# A minibinder against HORMA domain containing 2

The binder, a 68-residue design with three helices, covered a largely hydrophobic helix face on HORMA domain containing 2 (Amniota), along with the strands on either side. All structures and effects here were computed rather than measured, each effect coming from a comparison of predicted interfaces.

Target sequence: MAAQQLLKQRKKPSKEAVLFPESITTEQQSLVLVKRLLAISMSCITYMRGLFPESSYGTRYLDDLCLKILREDKSCLGSLQIVKWIQGCFDALEKQYLHVAVLAIYTNPETVTEMYQFKFKYKKKVPQMDISSCHW

Starting binder: MAALRRRARDYSAEDRRYIAQIRAALRAESGDGRRPRIEDLRRQARRDPRKLHLLLSVLLDEIARRRQ

In silico complex, binder last:
């Protein structure tokens, strides 16, 4: 046992999913980026507030960043509704219809305790997203 | 929601410290998850809506910067 050499092999990260492809046109890059930012935002907020079980999230990597991203989970109707809502937001972004999306969080069934606003502007057909929030 | 507009523009010293910690953790965690400081910052955000907002803002800005 003492003669066994300890093999230290730097684990290469598994091939990471590329969230923002390199070869997309300028307009497509901005649209793809905004869609990703919205999905990451919704996923992060809901994950940090413990709204859905772990099975509602997949693990995705952007380079070295480990992100929890909402996935379709048929066993959780709440997260499935959010995923479908996000997909609708994507369609509206493509059509330049989406200007505001709101996520309201109830930590008490009778009371909204946090609210997040995602505002979208379109410059030369390129979407840009801003986020604001408040809490009580 | 007028208070929300002022908060988005006025960072306290505590806010600036938290933001700096997040930025440092995001750069330091590139390729190394053995003892991620980001986990401590995430834990604080679970308990504090203002910190969650700050964490999210810095994270999204970093993600946007890493795009090619």
């Amino acid at each position: 046992m003492a003669a066994q050499q300890l093999l230290k092999q730097r684990k290469k990260p598994s091939k990471e999913a590329v969230l923002f492809p390199e070869s997309i046109t300028t307009e497509q890059q901005s649209l793809v980026l905004v869609k990703r930012l919205l999905a990451i935002s919704m996923s992060c907020i809901t994950y940090m507030r413990g709204l859905f079980p772990e099975s509602s999230y997949g693990t995705r990597y952007l380079d070295d960043l480990c992100l929890k991203i909402l996935r379709e989970d048929k066993s959780c109707l709440g997260s499935l509704q959010i995923v479908k809502w996000i997909q609708g937001c994507f369609d509206a972004l493509e059509k330049q219809y989406l200007h505001v999306a709101v996520l309201a969080i109830y930590t008490n069934p009778e009371t909204v305790t946090e609210m997040y606003q995602f505002k979208f502007k379109y410059k030369k057909k390129v979407p840009q997203m801003d986020i604001s929030s408040c809490h009580w | 929601m007028a208070a929300l507009r002022r908060r988005a523009r006025d960072y306290s010293a505590e806010d600036r410290r938290y933001i700096a910690q997040i930025r440092a953790a995001l750069r330091a965690e590139s390729g190394d998850g053995r003892r991620p400081r980001i986990e401590d910052l995430r834990r604080q955000a679970r308990r504090d809506p203002r910190k969650l907002h700050l964490l999210l803002s810095v994270l999204l800005d970093e993600i946007a910067r890493r795009r090619q």

At the start, the binder's third helix lay along the target helix, from the target's Leu37 and Ile40 to its Met48 and Arg49. Each mutant was made from the working design, the best one so far, and compared with it. Replacements always refer to binder residues.

## The third helix and its neighbours

The mutant with Leu59 to Phe and Gln68 to Asn was predicted to bind less strongly. Leu59, in the third helix, had rested on the target's Ile40, whereas Phe reached the target's Leu65. The pose shifted, and the binder's Leu52 and Arg66 each lost a contact. Terminal position 68 had no steady partner in either form, so the bulky ring was the likelier cause.

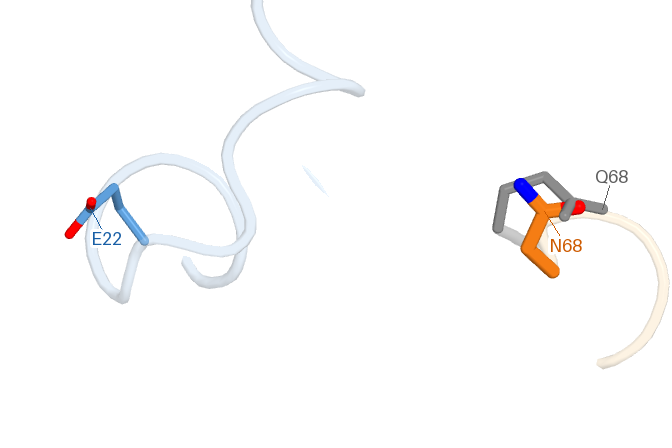
Gln68 to Asn near the target's Glu22, with the old side chain in gray, the new one in orange and target residues in blue. Dashes in these pictures mark polar contacts in a single prediction; only those that persist from model to model count as bonds in the text.

Leu59 to Phe with Ile63 to Leu likely made a far looser binder, by prediction. No reliable pose emerged, so the new contacts were unknown. Ile63, one turn beyond Leu59, had fitted against the target's Leu37, Ile40 and Leu62. Reshaping two neighbouring side chains may have spoiled that fit even though both stayed hydrophobic.

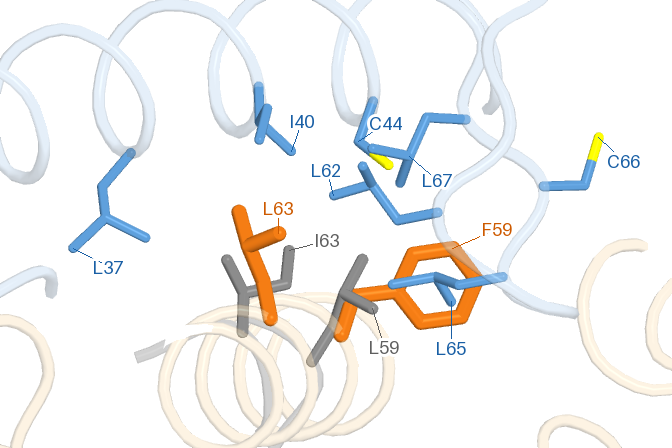
Ile63 to Leu and Leu59 to Phe, with the target's Leu37, Ile40, Leu62 and Leu65.

With Arg46 to Tyr and Leu59 to Lys, the modelled hold on the target loosened greatly. Again the binder could not be placed with confidence. Arg46, in the second helix, had only grazed the target's Arg49. Lys59 would have brought a charge toward the target's nonpolar Ile40, a plausible cost, though Tyr46 may have contributed. The starting binder remained the working design.

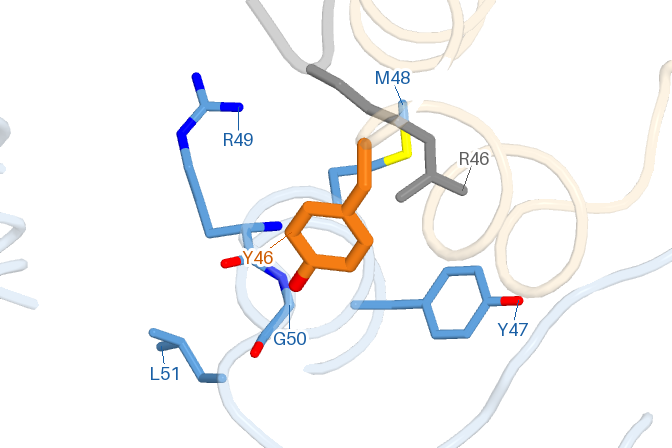
Arg46 to Tyr, laid onto the earlier pose, with the target's Tyr47, Met48 and Arg49.

## The N-terminal segment and the second helix

For Ala2 to Gln with Leu4 to Phe, the computed verdict was a gain. Neither position in the N-terminal loop had held a steady contact. Now Gln2 made a backbone hydrogen bond with the target's Gln128, and Phe4 lay against its Met129 and Ile131. The pose shifted: the binder's His53 reached the target's Ile131 and Leu60 reached its Ile40, while Leu52 left its Ile45 and Arg49. The pair appeared to anchor a loose tail, with the broad ring covering hydrophobic strand residues. This mutant became the working design.

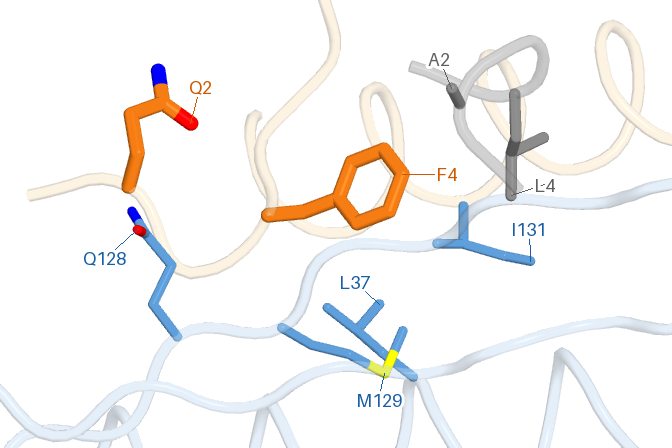
Leu4 to Phe and Ala2 to Gln, with the old binder laid onto the new pose, beside the target's Leu37, Gln128, Met129 and Ile131.

Where Arg6 to Ser and Pro36 to Arg were made, predicted affinity climbed. Neither site touched the target steadily before or after, so direct contacts did not explain this. Elsewhere, the binder's Arg34 gained a salt bridge to the target's Asp64, and Ile38 and Arg66 met the target's Leu65 and Leu62, respectively, though some other contacts lapsed. Removing a proline from the second helix may have settled it, but the replacements were not separated. Both were carried forward into the new working design.

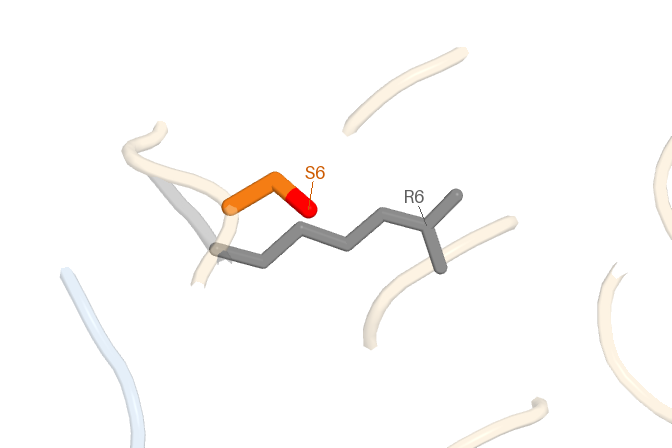
Arg6 to Ser, with no target residue near enough to be drawn.

## The margins of the site

Under Ala3 to Ile and Leu55 to Tyr, the computed affinity barely moved. Ile3 did what Ala3 had done, touching the target's Leu33 and pairing its backbone with the target's Met129. In the third helix, Leu55 had only brushed the target's Met48, while Tyr covered both Cys44 and Met48. The binder's Ile38 and Arg66 lost packing, which may have offset the additions. The mutant was not kept.

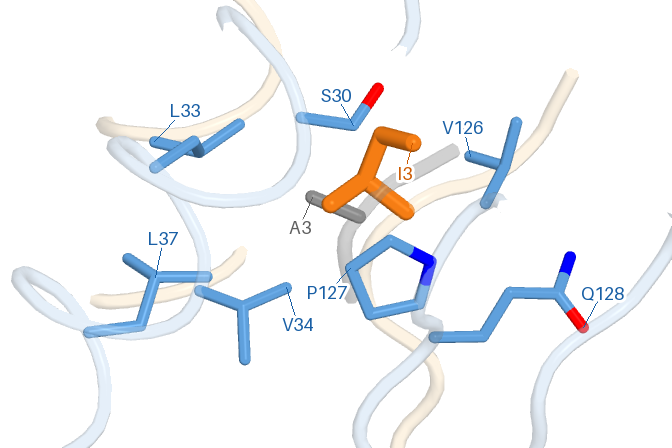
Ala3 to Ile, with the target's Leu33, Val34 and Gln128.

The mutant with Leu26 to Met and Arg67 to Asn was expected to bind about as strongly, and was also set aside. Position 26, in the first helix, traded a faint contact with the target's Leu65 for one with its Leu62. Asn67, at the end of the third helix, stayed on the target's Leu33 and removed a positive charge near the target's Arg36. Any relief of repulsion gave no net benefit in this pair.

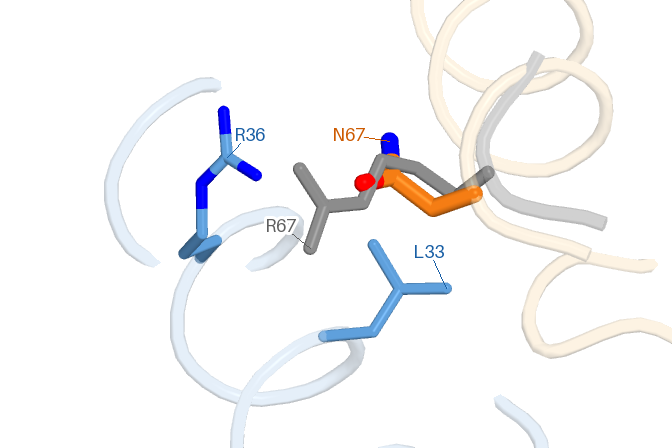
Arg67 to Asn, with the target's Leu33 and Arg36.

## Along the target helix

Arg46 to Ala with Leu56 to Met made the binder looser than the working design in the prediction. Ala46 kept the backbone hydrogen bond to the target's Arg49 but was too short to cover its Met48. Leu56 had nestled among the target's Ser41, Cys44, Ile45 and Ile131, and Met gave up Cys44 while reaching Tyr116. Either the lost cover or the poorer fit of an unbranched side chain could have been responsible.

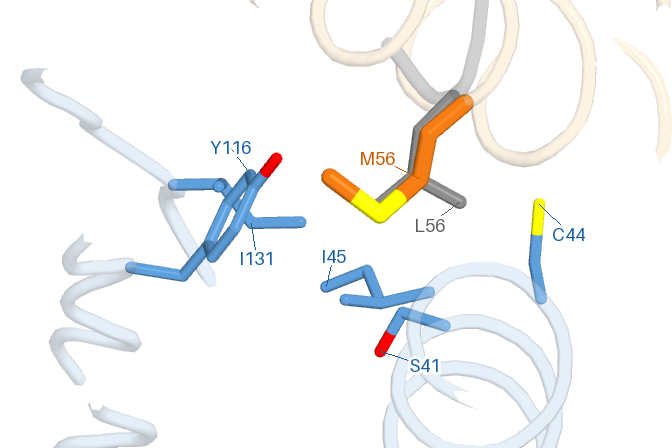
Leu56 to Met, with the target's Ser41, Cys44, Ile45, Tyr116 and Ile131.

With Ala45 to Ser and Leu59 to Ile, the predicted hold was essentially unchanged. Position 45, in the second helix, skimmed the target's Met48 and Arg49 in both forms. Leu59 by now only grazed the target's Ile40, Leu62, Leu65 and Leu67, and Ile retained just the last of these. Such light contacts seemed to tolerate conservative replacements, and neither was adopted.

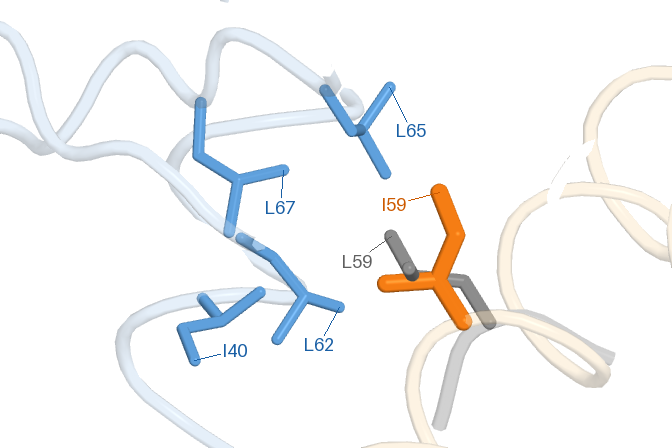
Leu59 to Ile, with the target's Ile40, Leu62, Leu65 and Leu67.

## The patch around the target's Leu37

For Leu60 to Phe with Arg66 to Asn, the modelled verdict was a large loss. Leu60, in the third helix, had bridged the target's Leu37, Ile40 and Ile131. Phe kept Leu37 but exchanged the other two for Met129. Arg66 had lain on the target's Leu62 and formed a salt bridge with its Asp63, and the short, neutral Asn did neither. A hydrophobic fit and a charge pair were thus disturbed together.

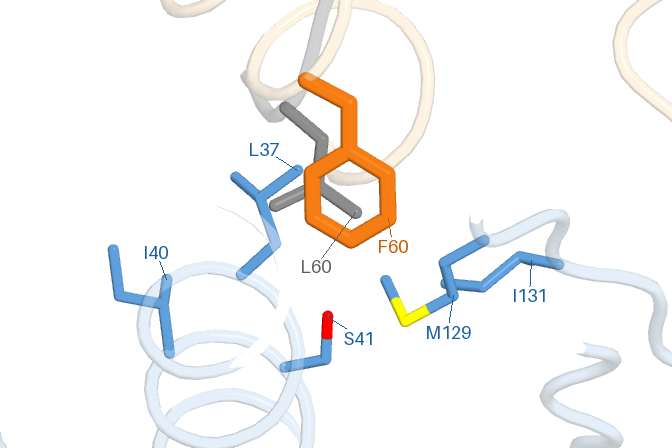
Leu60 to Phe, with the target's Leu37, Ile40, Met129 and Ile131.

Where Leu55 to Ile and Leu60 to Phe were made, the expected affinity slipped. Ile55 sat more firmly on the target's Met48, and Phe60 touched the target's Ile24, Leu37, Met129 and Ile131, though not Ile40. The pose shifted, and the binder's Ser30 and Arg34 lost their bonds to the target's Asp64. The ring may have been too bulky to sit here without displacing the binder. The milder loss also hinted that Arg66, retained this time, was useful.

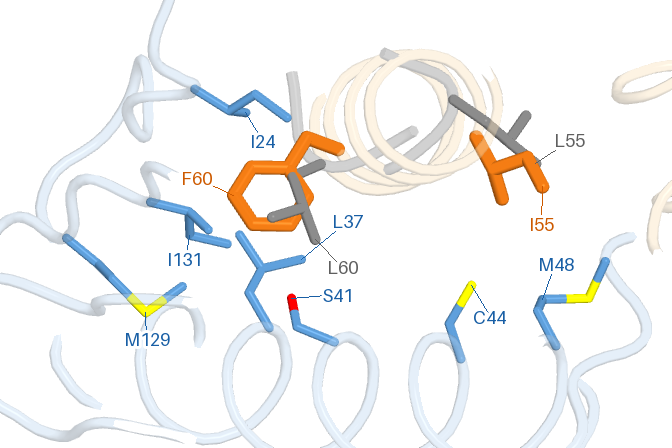
Leu60 to Phe and Leu55 to Ile, with the target's Ile24, Leu37, Met48, Met129 and Ile131.

Under Met1 to Asn and Leu60 to Glu, predicted affinity moved sharply downward. Glu60 kept the target's Leu37 and formed a hydrogen bond with its Ser41, but lost Ile40 and Ile131. That bond probably could not repay placing a charge in a greasy patch. Met1 had lain on the target's Lys123 and Val126 to Gln128, whereas Asn1 met Cys134 and Trp136. The tail had slid along the strand, a second possible cause.

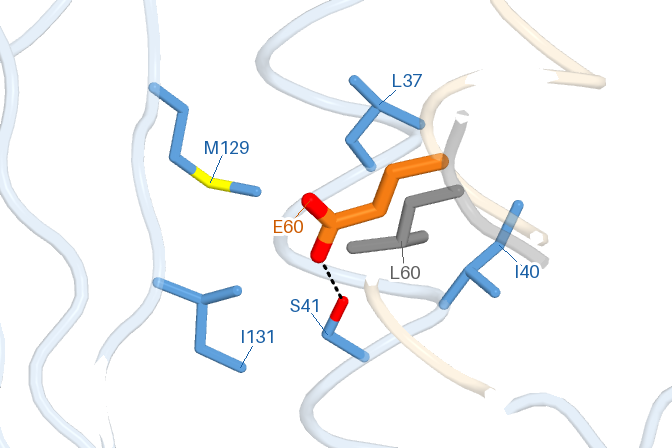
Leu60 to Glu, with the target's Leu37, Ile40, Ser41 and Ile131.

## The flanking strands and the acidic loop

The mutant with Phe4 to Leu and Leu56 to Glu was predicted to bind far less strongly. The binder took a different pose, in which Leu4 had no steady partner in place of the target's Met129 and Ile131. Glu56 formed a salt bridge with the target's Arg49 and a hydrogen bond with its Tyr116, but left Ser41 and Ile131. The new polar bonds apparently did not make up for the lost hydrophobic packing.

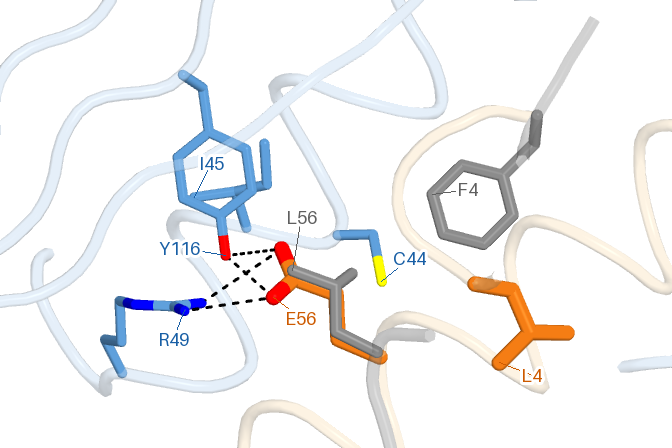
Leu56 to Glu and Phe4 to Leu, with the old binder laid onto the new pose, beside the target's Cys44, Ile45, Arg49 and Tyr116.

Pro49 to Leu with Ile63 to Lys likely made a much looser binder, as modelled. Here too the pose was different. Pro49, at the start of the third helix, had touched the target's Glu114 and His135, while Leu lay on Ile45, Tyr116 and Ile131 to Ser133. Lys63 abandoned the target's Leu37 for its Leu62. A charge facing Leu37 probably fitted poorly, and losing the proline may have altered the start of the helix.

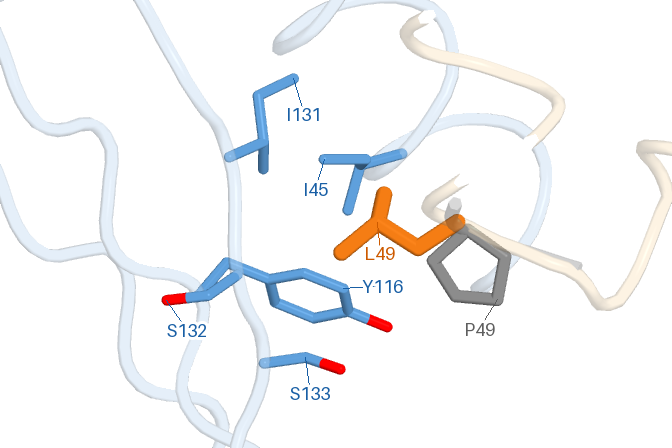
Pro49 to Leu, with the old binder laid onto the new pose, beside the target's Ile45, Tyr116, Ile131 and Ser133.

With Phe4 to Ile and Gly31 to Ser, the computed hold loosened. Ile4 left the target's Met129 and Ile131 and paired its backbone with Ser133, as the tail again slid along the strand. In the loop before the second helix, Gly31 had made a backbone hydrogen bond to the target's Asp64. Ser31 scarcely reached that residue, and the binder's Ser30 lost it too. The loop may have needed the backbone freedom of glycine, though the tail's move could equally explain the loss.

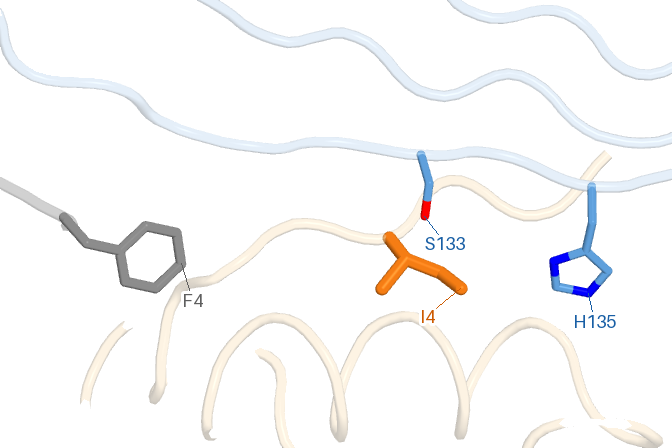
Phe4 to Ile, with the old binder laid onto the new pose, beside the target's Ser133 and His135.

For Ala3 to His with Ser30 to Tyr, the predicted verdict was neutral. His3 kept the contacts of Ala3 and added the target's Val34 and a hydrogen bond to the target's Ser30. The binder's own Ser30 had bonded to the target's Asp64, while Tyr bonded to Asp63 and touched both. Both sites seemed to have room to spare, and the working design stayed as it was.

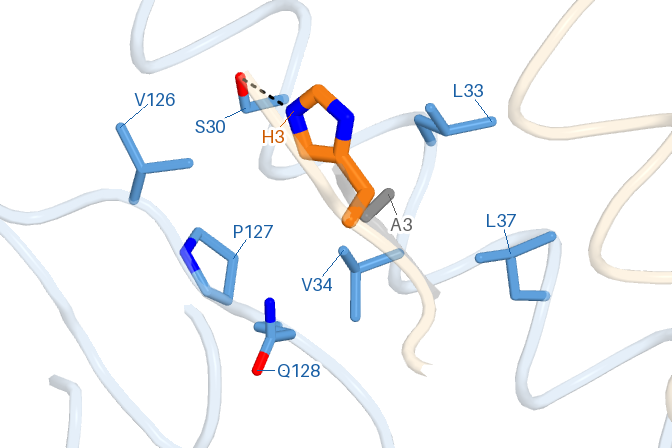
Ala3 to His, with the target's Ser30, Leu33 and Val34.

Where Arg42 to Val and Ala64 to Leu were made, modelled affinity was roughly preserved. Val42, in the second helix, stayed on the target's Met48 but could not make the arginine's hydrogen bond to the backbone of the target's Cys66. Leu64, in the third helix, rested on the target's Leu33 and Leu37, which Ala had hardly reached. Gains and losses may have cancelled, and the mutant was not kept.

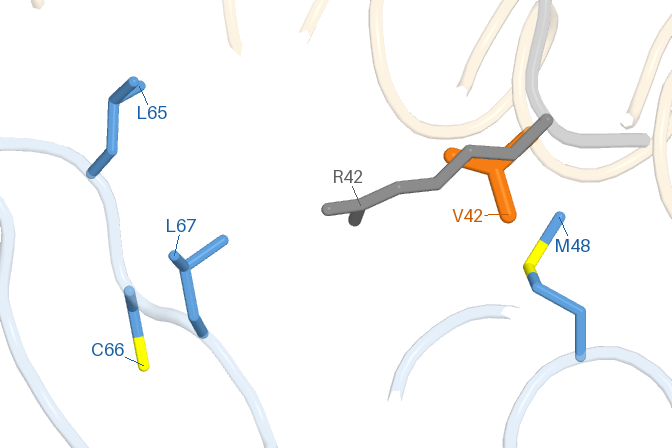
Arg42 to Val, with the target's Met48, Leu65, Cys66 and Leu67.

## The resulting interface

The best design carried Ala2 to Gln, Leu4 to Phe, Arg6 to Ser and Pro36 to Arg. It was predicted to bind far better than the starting binder, with a confidently modelled interface.

Final binder: MQAFRSRARDYSAEDRRYIAQIRAALRAESGDGRRRRIEDLRRQARRDPRKLHLLLSVLLDEIARRRQ

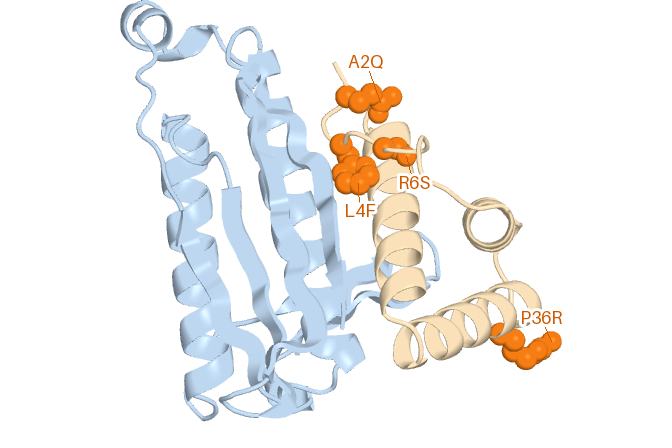
The whole final complex, with the target in pale blue, the binder in pale orange and side chains that differ from the start as orange spheres.

Because replacements came in pairs, preferences at single positions remained inferences. The predictions favored a core of branched aliphatic side chains, with the binder's Leu56, Leu60 and Ile63 covering the target's Leu37, Ile40, Cys44, Ile45 and Ile131. They also favored a tail paired with the target strand at Gln128 and Met129, held by the aromatic Phe4 rather than Leu or Ile. At the target's acidic Asp63 and Asp64, they favored the binder's Arg34, Arg35 and Arg66, with Gly31 supplying a backbone hydrogen bond. Arg46 offered a long side chain over the target's Met48, and the second helix fared better in the mutant that removed Pro36.

Binder positions 3, 26, 30, 42, 45, 64 and 67 accepted the replacements tried, as did position 55 with Tyr, without predicted gain. The predictions argued against charges at binder positions 56, 59, 60 and 63, against Phe at 59 or 60, and against accepting extra contacts at the price of the core fit or the bonds to the target's acidic loop.